Researcher: How can a minibinder cover a surface where exposed aromatic and aliphatic side chains lie among charges and loop backbone, without stranding the polar groups? The target is an ABC transporter ATP-binding protein.

Target sequence: MLEARNLQKSFGELVATDDITLEFGKEEGELVFIVGPNGAGKTTFINLLTGFLSPDEGSIVLDGDEITGMSANGRVDAGIARSFQVVKVFEEMTVRENLRTVVLTEQGKTWSLFSMADGHEEVEAQVNELLEKFRLGDAADTVAEELPHGDRKLLDVAMSFGLDPDYLLLDEPTSGVSTREKEYVIETIVEVGRAEGVTTVTIEHDMDIVTEYADRVVALHQGAVHGVGPPTMLETDDELRRLLLGVGEDE

Starting binder, our initial baseline: NAAAELVAALEKQLDQLEEADGQDLDDEEAEEIDISLRIVLILMNRLQKRLDEASRRSPSSPEHQEIARSLNRIIERAEKLLEEREARQ

The two are predicted to dock like this:
């Protein structure tokens, strides 16, 4: 189980995270959606859990062990990965080549790093498995820069799965994707996450997607937890609905 | 060899991030550089760990030693860039 305990984070006078206590992964393959208005602290919270930022106060605990001081790479080794989100890191490489870079860094692949042109059967098998799981097989030899937007999002998530996470933290995985493609992208992520037992925590702005796919919703406002509950809270919490529609509190 | 190819790919990405840092960026562009830089560092550090493990198993060749030194140099470049960007905020 991944836990945030009384997390605090400020940037000068701006309180970005205000005493957040939350837990994830009571059930394997749980899909949790983080919602809230812009400036609510959603991205900061993801960056705190993944070690991209250090909290000013509080702790982060993984399976009973405190990991608050652990580096981002140490958290990946412990099973906590963030989506790459910026596919342009390897935009000039093919889909297959992008997946290979991640698979090659995994433990147990050391001898494959020094092989010349062969001896990569295990690496290629894992790459082919990711291609199949994320429905990228037809695009495997396509340069990432040339991918349709939805396929670029799937490649981003697939690379994160190549790190073999127990917890995957996604920041707007459907951003900039057409309405038709949004469902395809989310369905693929959900199917793979549940099949692999990966707890997925995702920031999302499309409330129809949240309502249809979430197991649990965490609503943030002004750096603090507004509420936690089933996706039906989007229909029953009038203040939350007002905040998400942008008619109220841009303070 | 796969390690050499990966180090070259990582260095190319770092070169692009250094070039982008020299431009006039809005807040979203600046955040993208920060995220990309941290991701590149994660991959660099994981590769360094694998190369260290390989070296402990058997004596490494001059070629493998040079790959490891090249990787260490680009890690230092990436860490310096990240530190400089944080100091500007």
């Amino acid at each position: 189980m991944l836990e945030a305990r009384n997390l605090q984070k400020s940037f000068g006078e701006l309180v970005a995270t205000d005493d957040i206590t939350l837990e994830f992964g009571k059930e394997e393959g749980e899909l949790v959606f983080i919602v809230g208005p812009n400036g609510a602290g959603k991205t900061t919270f993801i960056n705190l859990l993944t070690g991209f930022l250090s909290p000013d106060e509080g702790s982060i605990v993984l399976d009973g062990d405190e990991i608050t001081g652990m580096s981002a790479n140490g958290r990946v080794d412990a099973g906590i990965a963030r989506s790459f989100q910026v596919v342009k890191v390897f935009e000039e490489m093919t889909v297959r080549e992008n997946l290979r870079t991640v698979v090659l860094t995994e433990q147990g692949k050391t001898w494959s790093l020094f092989s010349m042109a062969d001896g990569h059967e295990e690496v290629e098998a894992q790459v082919n498995e990711l291609l199949e799981k994320f429905r990228l097989g037809d695009a495997a030899d396509t340069v990432a820069e040339e991918l349709p937007h939805g396929d670029r999002k799937l490649l981003d998530v697939a690379m994160s799965f190549g790190l073999d996470p127990d917890y995957l933290l996604l920041d707007e995985p459907t951003s900039g994707v057409s309405t038709r493609e949004k469902e395809y992208v989310i369905e693929t992520i959900v199917e793979v996450g549940r099949a692999e037992g990966v707890t997925t925590v995702t920031i999302e702005h499309d409330m129809d997607i949240v309502t249809e796919y979430a197991d649990r919703v965490v609503a943030l406002h002004q750096g603090a937890v507004h509420g936690v509950g089933p996706p039906t809270m989007l229909e029953t919490d009038d203040e939350l609905r007002r905040l998400l529609l942008g008619v109220g509190e841009d303070e | 060899n796969a390690a050499a190819e990966l180090v070259a790919a990582l260095e190319k990405q770092l070169d692009q991030l250094e070039e982008a840092d020299g431009q006039d960026l809005d807040d979203e562009e600046a955040e993208e550089i920060d995220i990309s830089l941290r991701i590149v560092l994660i991959l660099m550090n994981r590769l360094q760990k694998r190369l260290d493990e390989a070296s402990r198993r058997s004596p490494s060749s001059p070629e493998h030693q040079e790959i490891a030194r090249s990787l260490n140099r680009i890690i230092e470049r990436a860490e310096k860039l990240l530190e400089e960007r944080e100091a500007r905020q």

Modeller: All structures and binding effects here are computed and would need confirming by experiment.

Researcher: After R50Y+H64Y, in helices 2 and 3, does the binder bind more or less avidly?

Modeller: Apparently neither; predicted binding is about the same, so the baseline stays. Binder R50 hydrogen-bonds to the backbone of target T105 and E106, whereas Y50 lies against target L104, Q107 and W111. Binder H64 rests on target F114, while Y64 only grazes target M116. The pose shifts, and binder R46 gains a salt bridge to target E106, so gains may offset losses.

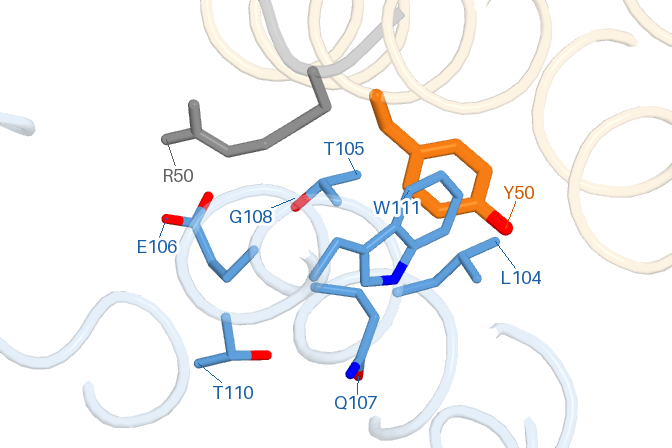
Binder R50Y near target L104, T105, E106 and W111, with the old side chain gray, the new one orange and target residues blue. Only one of the repeated predictions is pictured each time, with dashes for its possible hydrogen bonds; the text goes by what most predictions agree on, which may be fewer bonds.

Researcher: Hypothetically, would H64A alone make binding worse or better?

Modeller: Far worse, by prediction. The histidine ring that meets target F114 is gone, and the mutant cannot be placed reliably. That contact is unlikely to be the whole explanation, since the tyrosine mutant also loses it. A large residue here may help support the binder's helices.

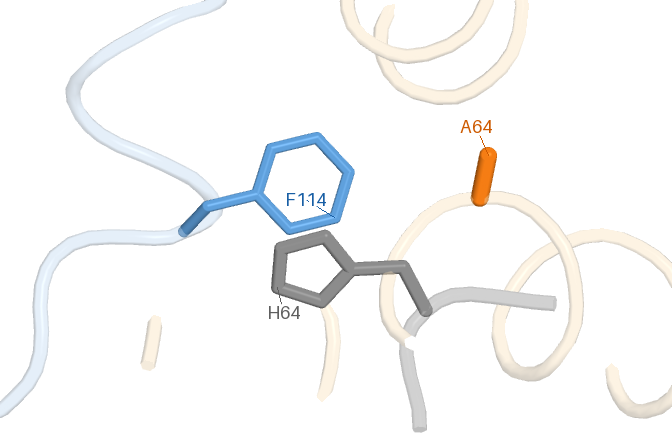
Binder H64A, laid onto the baseline pose, beside target F114.

Researcher: Explain what R50Q does to binding.

Modeller: It leaves predicted binding essentially unchanged and is not kept. Glutamine trades arginine's bonds to the backbone of target T105 and E106 for one to that of G108, and touches target Q107 and T110. In this baseline, a neutral hydrogen-bond donor seems an adequate substitute.

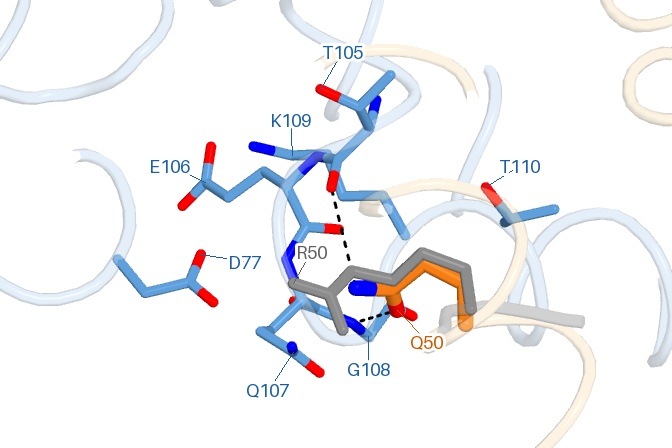
Binder R50Q with target D77 and T105 through T110.

Researcher: Is binding gained or reduced with R46I, in helix 2?

Modeller: Reduced, the prediction says. Binder R46 lies against target V76 and L163 and forms a salt bridge with target D77. Isoleucine touches target V76 and T105, but its shorter reach and missing charge probably account for the loss.

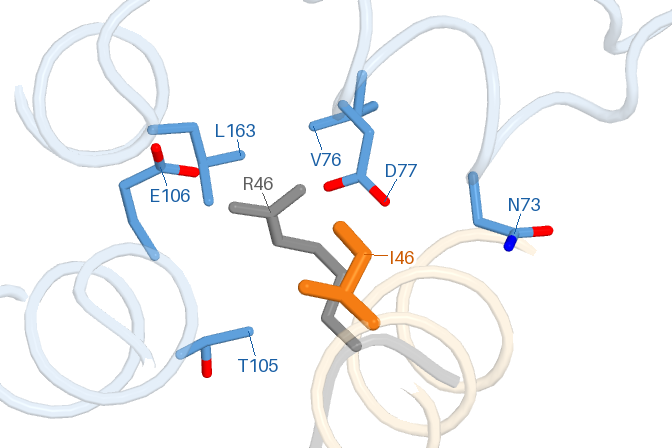
Binder R46I with target V76, D77, T105 and L163.

Researcher: With I35F, also in helix 2, does the binder hold on more or less avidly?

Modeller: More avidly, it seems from the prediction, and this mutant becomes the baseline. Isoleucine contacts target F52 and V86; phenylalanine reaches target F52, R82, F84 and Q85. The broad ring plausibly covers this partly aromatic patch more fully. Binder E32 also comes to rest against target K88.

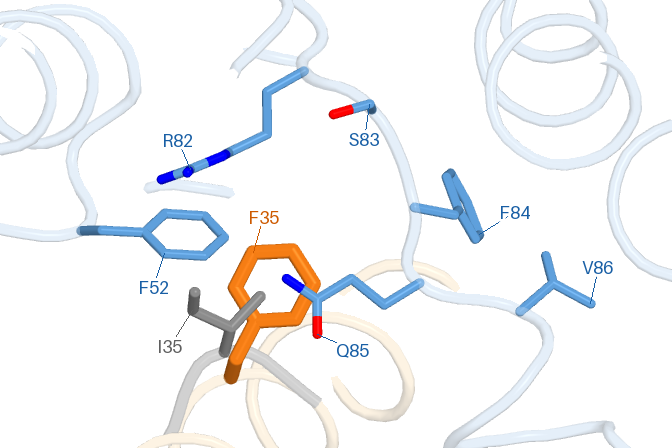
Binder I35F with target F52, R82, F84, Q85 and V86.

Researcher: Would A2L+A54D, in helices 1 and 2, make it a worse or better binder?

Modeller: Better, as modelled, and both replacements join I35F in the baseline. Binder A2 touches only target L104, while leucine extends to H120 and V123 as well. Binder D54 keeps alanine's contact with target F114, adds S112 and hydrogen-bonds to the backbone of target L113. Either the nonpolar coverage or the new loop contacts could be responsible, as neither replacement appears alone.

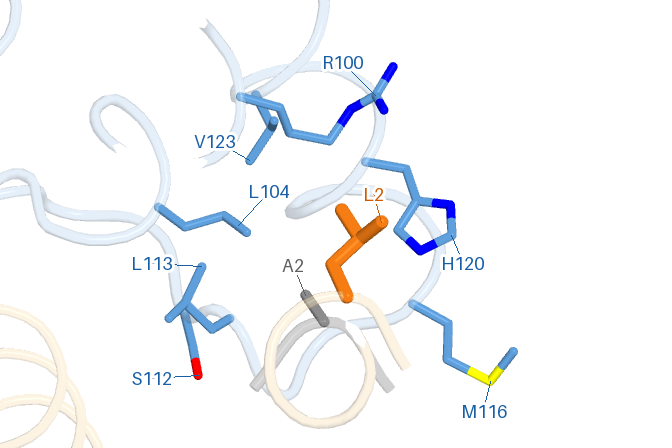
Binder A2L with target L104, H120 and V123.

Researcher: What does I39Q+N45Y, both in helix 2, do to binding?

Modeller: It impairs predicted binding. Binder Q39 keeps isoleucine's contact with target F84 and adds a bond to the backbone of target S83. Binder Y45, like asparagine, simply touches target N73. Burying a polar amide may cost more than its bond repays, but the tyrosine could also be at fault.

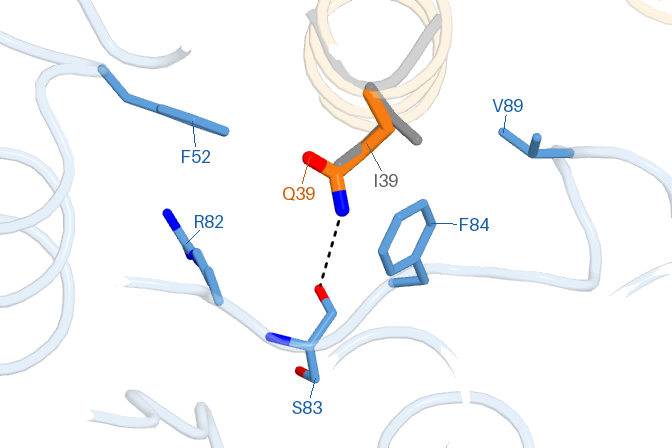
Binder I39Q with target F52, S83 and F84.

Researcher: Does L43R, in the middle of helix 2, gain or lose binding?

Modeller: It is predicted to lose a great deal. Leucine nestles among target F84, F90 and V102. Of those, arginine keeps only F90, while bonding to target T101 and the backbone of K88. Those bonds probably cannot pay for putting a charge in a hydrophobic pocket.

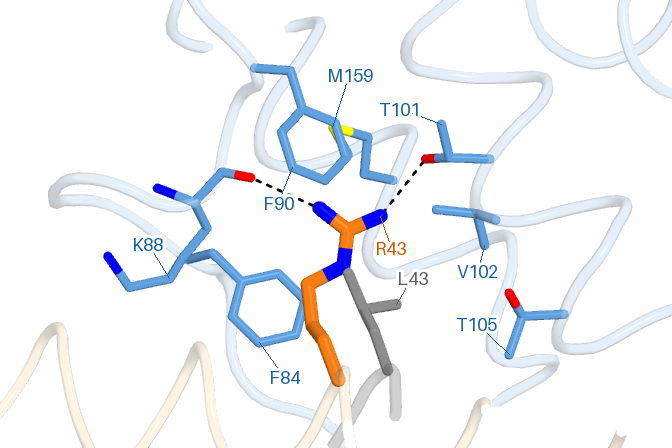
Binder L43R with target F84, K88, F90, T101 and V102.

Researcher: After A9V, in helix 1, is binding more or less avid?

Modeller: Apparently neither; computed binding looks unchanged, so alanine stays. It only brushes target F90, whereas valine settles against target F90 and M93. The contacts do not explain why that extra packing brings no benefit.

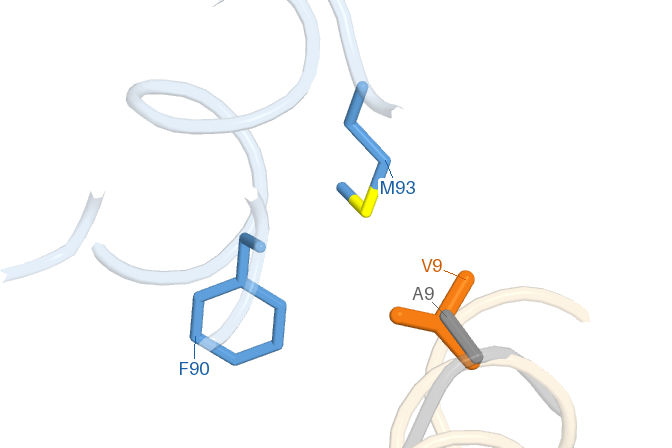
Binder A9V with target F90 and M93.

Researcher: Hypothetically, would R46A+H64A worsen or improve binding?

Modeller: It is expected to worsen it greatly. Binder A46 retains only a contact with target T105, giving up the salt bridge to D77, hydrogen bonds to T105 and Q107, and packing against V76 and L163. Binder A64 still touches target F114, as histidine does. Changes at each position hurt separately in the starting design, so both may contribute.

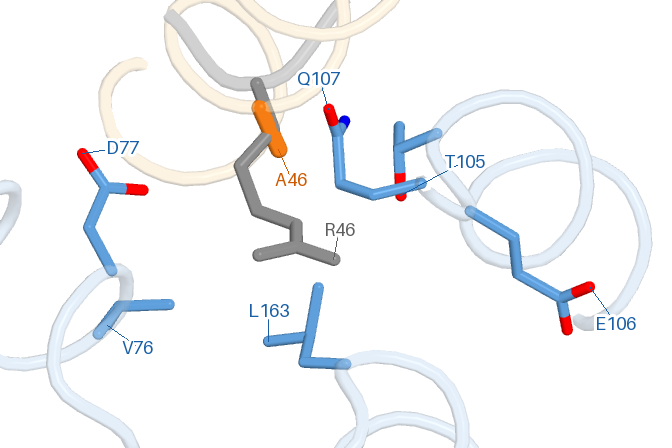
Binder R46A with target V76, D77, T105, Q107 and L163.

Researcher: Explain what R50Y alone does to the current baseline.

Modeller: It severely impairs modelled binding. Here binder R50 runs along target T105, K109, W111 and L113, bonding to the backbone of E106 and W111. Tyrosine contacts target L104 and G108 without those bonds. The neutral result for R50Y+H64Y comes from another baseline and includes a second replacement, so one possible reading is that this loop now depends more on arginine.

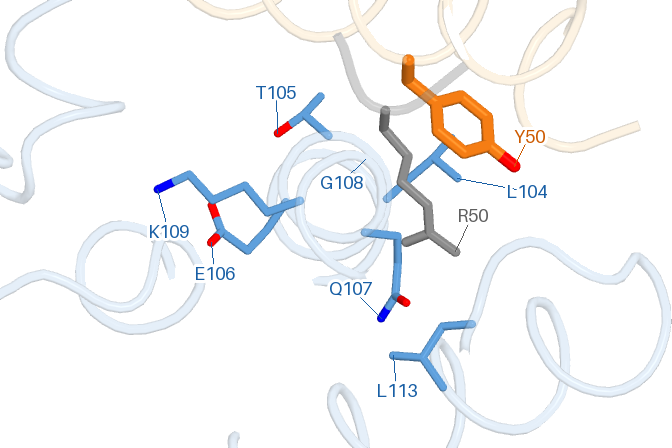
Binder R50Y with target L104 through K109 and L113.

Researcher: Is binding gained or reduced with V40L+L41I, in helix 2?

Modeller: Reduced, in the prediction. Binder position 40 swaps a glancing contact with target V89 for one with F90, and position 41 loses its faint touch on target N73. Such marginal contacts explain little. The effect may be indirect, since binder L2 loses target V123 and binder L43 loses target V102, although other contacts form.

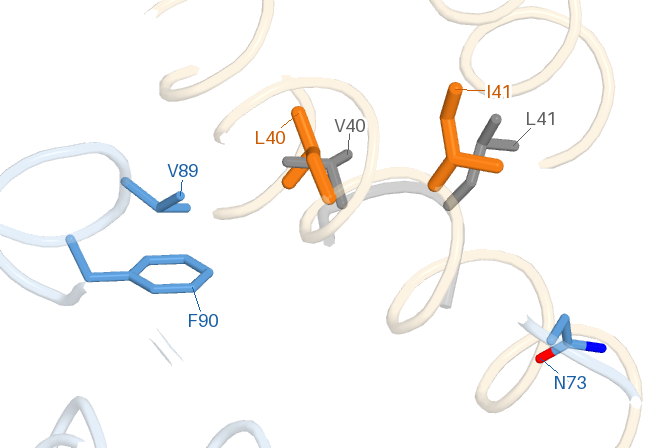
Binder V40L+L41I with target N73, V89 and F90.

Researcher: After I42T, in the same helix, does it bind more or less avidly?

Modeller: Less avidly, the model suggests. Isoleucine spans target F52, N73 and V76, while threonine keeps only V76, which binder R46 no longer touches. The smaller, more polar side chain probably leaves this patch underfilled.

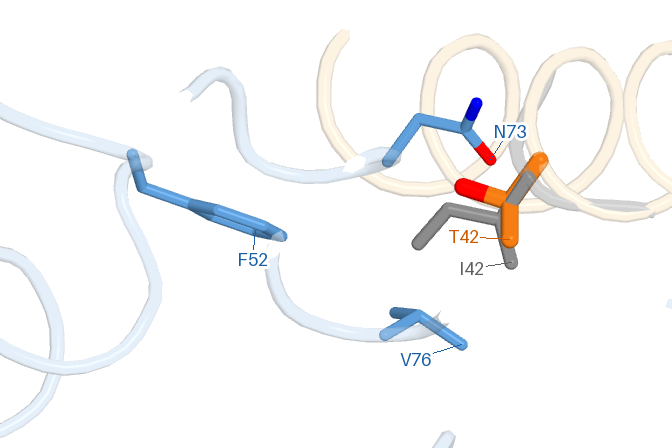
Binder I42T with target F52, N73 and V76.

Researcher: Would E53A, late in helix 2, make binding worse or better?

Modeller: Neither, by prediction, and the baseline stands. Glutamate's hydrogen bond to the backbone of target G108 disappears, and alanine makes no lasting contact. Water may replace that bond at little cost.

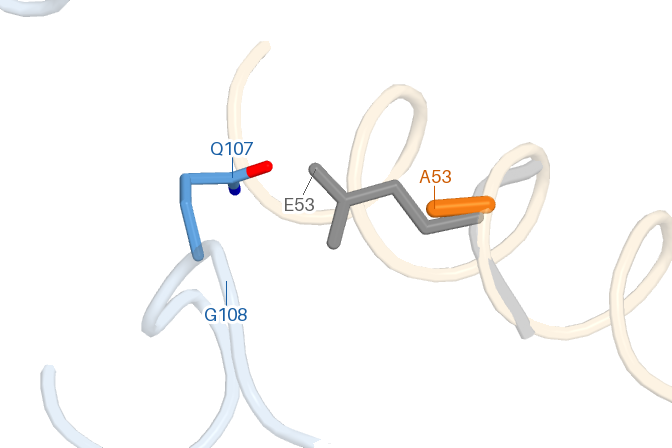
Binder E53A with target Q107 and G108.

Researcher: What does R46W do to binding?

Modeller: It is predicted to impair it sharply. Arginine pairs with target D77 and fits among target V76, T105 and L163. The mutant has no dependable bound arrangement, so I can only infer that a rigid, uncharged ring system suits this space poorly.

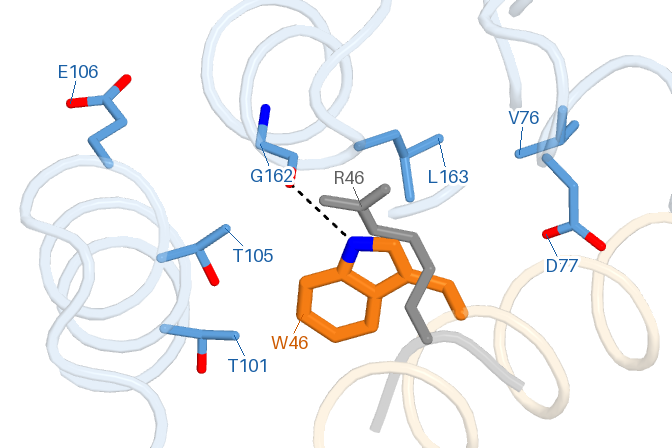
Binder R46W with target V76, D77, T105 and L163.

Researcher: Which design comes out best overall?

Modeller: The one carrying A2L+I35F+A54D, with a confidently modelled interface and far better predicted binding than the start.

Its sequence: NLAAELVAALEKQLDQLEEADGQDLDDEEAEEIDFSLRIVLILMNRLQKRLDEDSRRSPSSPEHQEIARSLNRIIERAEKLLEEREARQ

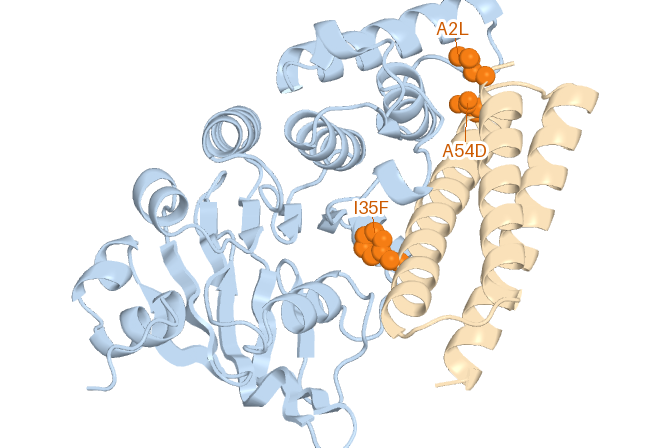
The whole final complex, target pale blue and binder pale orange, with binder L2, F35 and D54 as orange spheres.

Researcher: So what does this target want from a binder?

Modeller: The predictions favor a hydrophobic face on helix 2: phenylalanine at 35 and isoleucine at 42 around target F52, leucine at 43 among target F84, F90 and V102, and probably isoleucine at 39. Beside it they favor arginine at 46 to pair with target D77 and, in the final design, arginine at 50 to bond to the target's loop backbone. Binder L2 and D54 are favored as a pair, with H64 retained by target F114.

They disfavor charge at binder position 43, a small polar residue at 42, nonpolar substitutes at 46, alanine at 64 and, in the final design, tyrosine at 50. Extra packing at 9 and the hydrogen bond at 53 appear to matter little.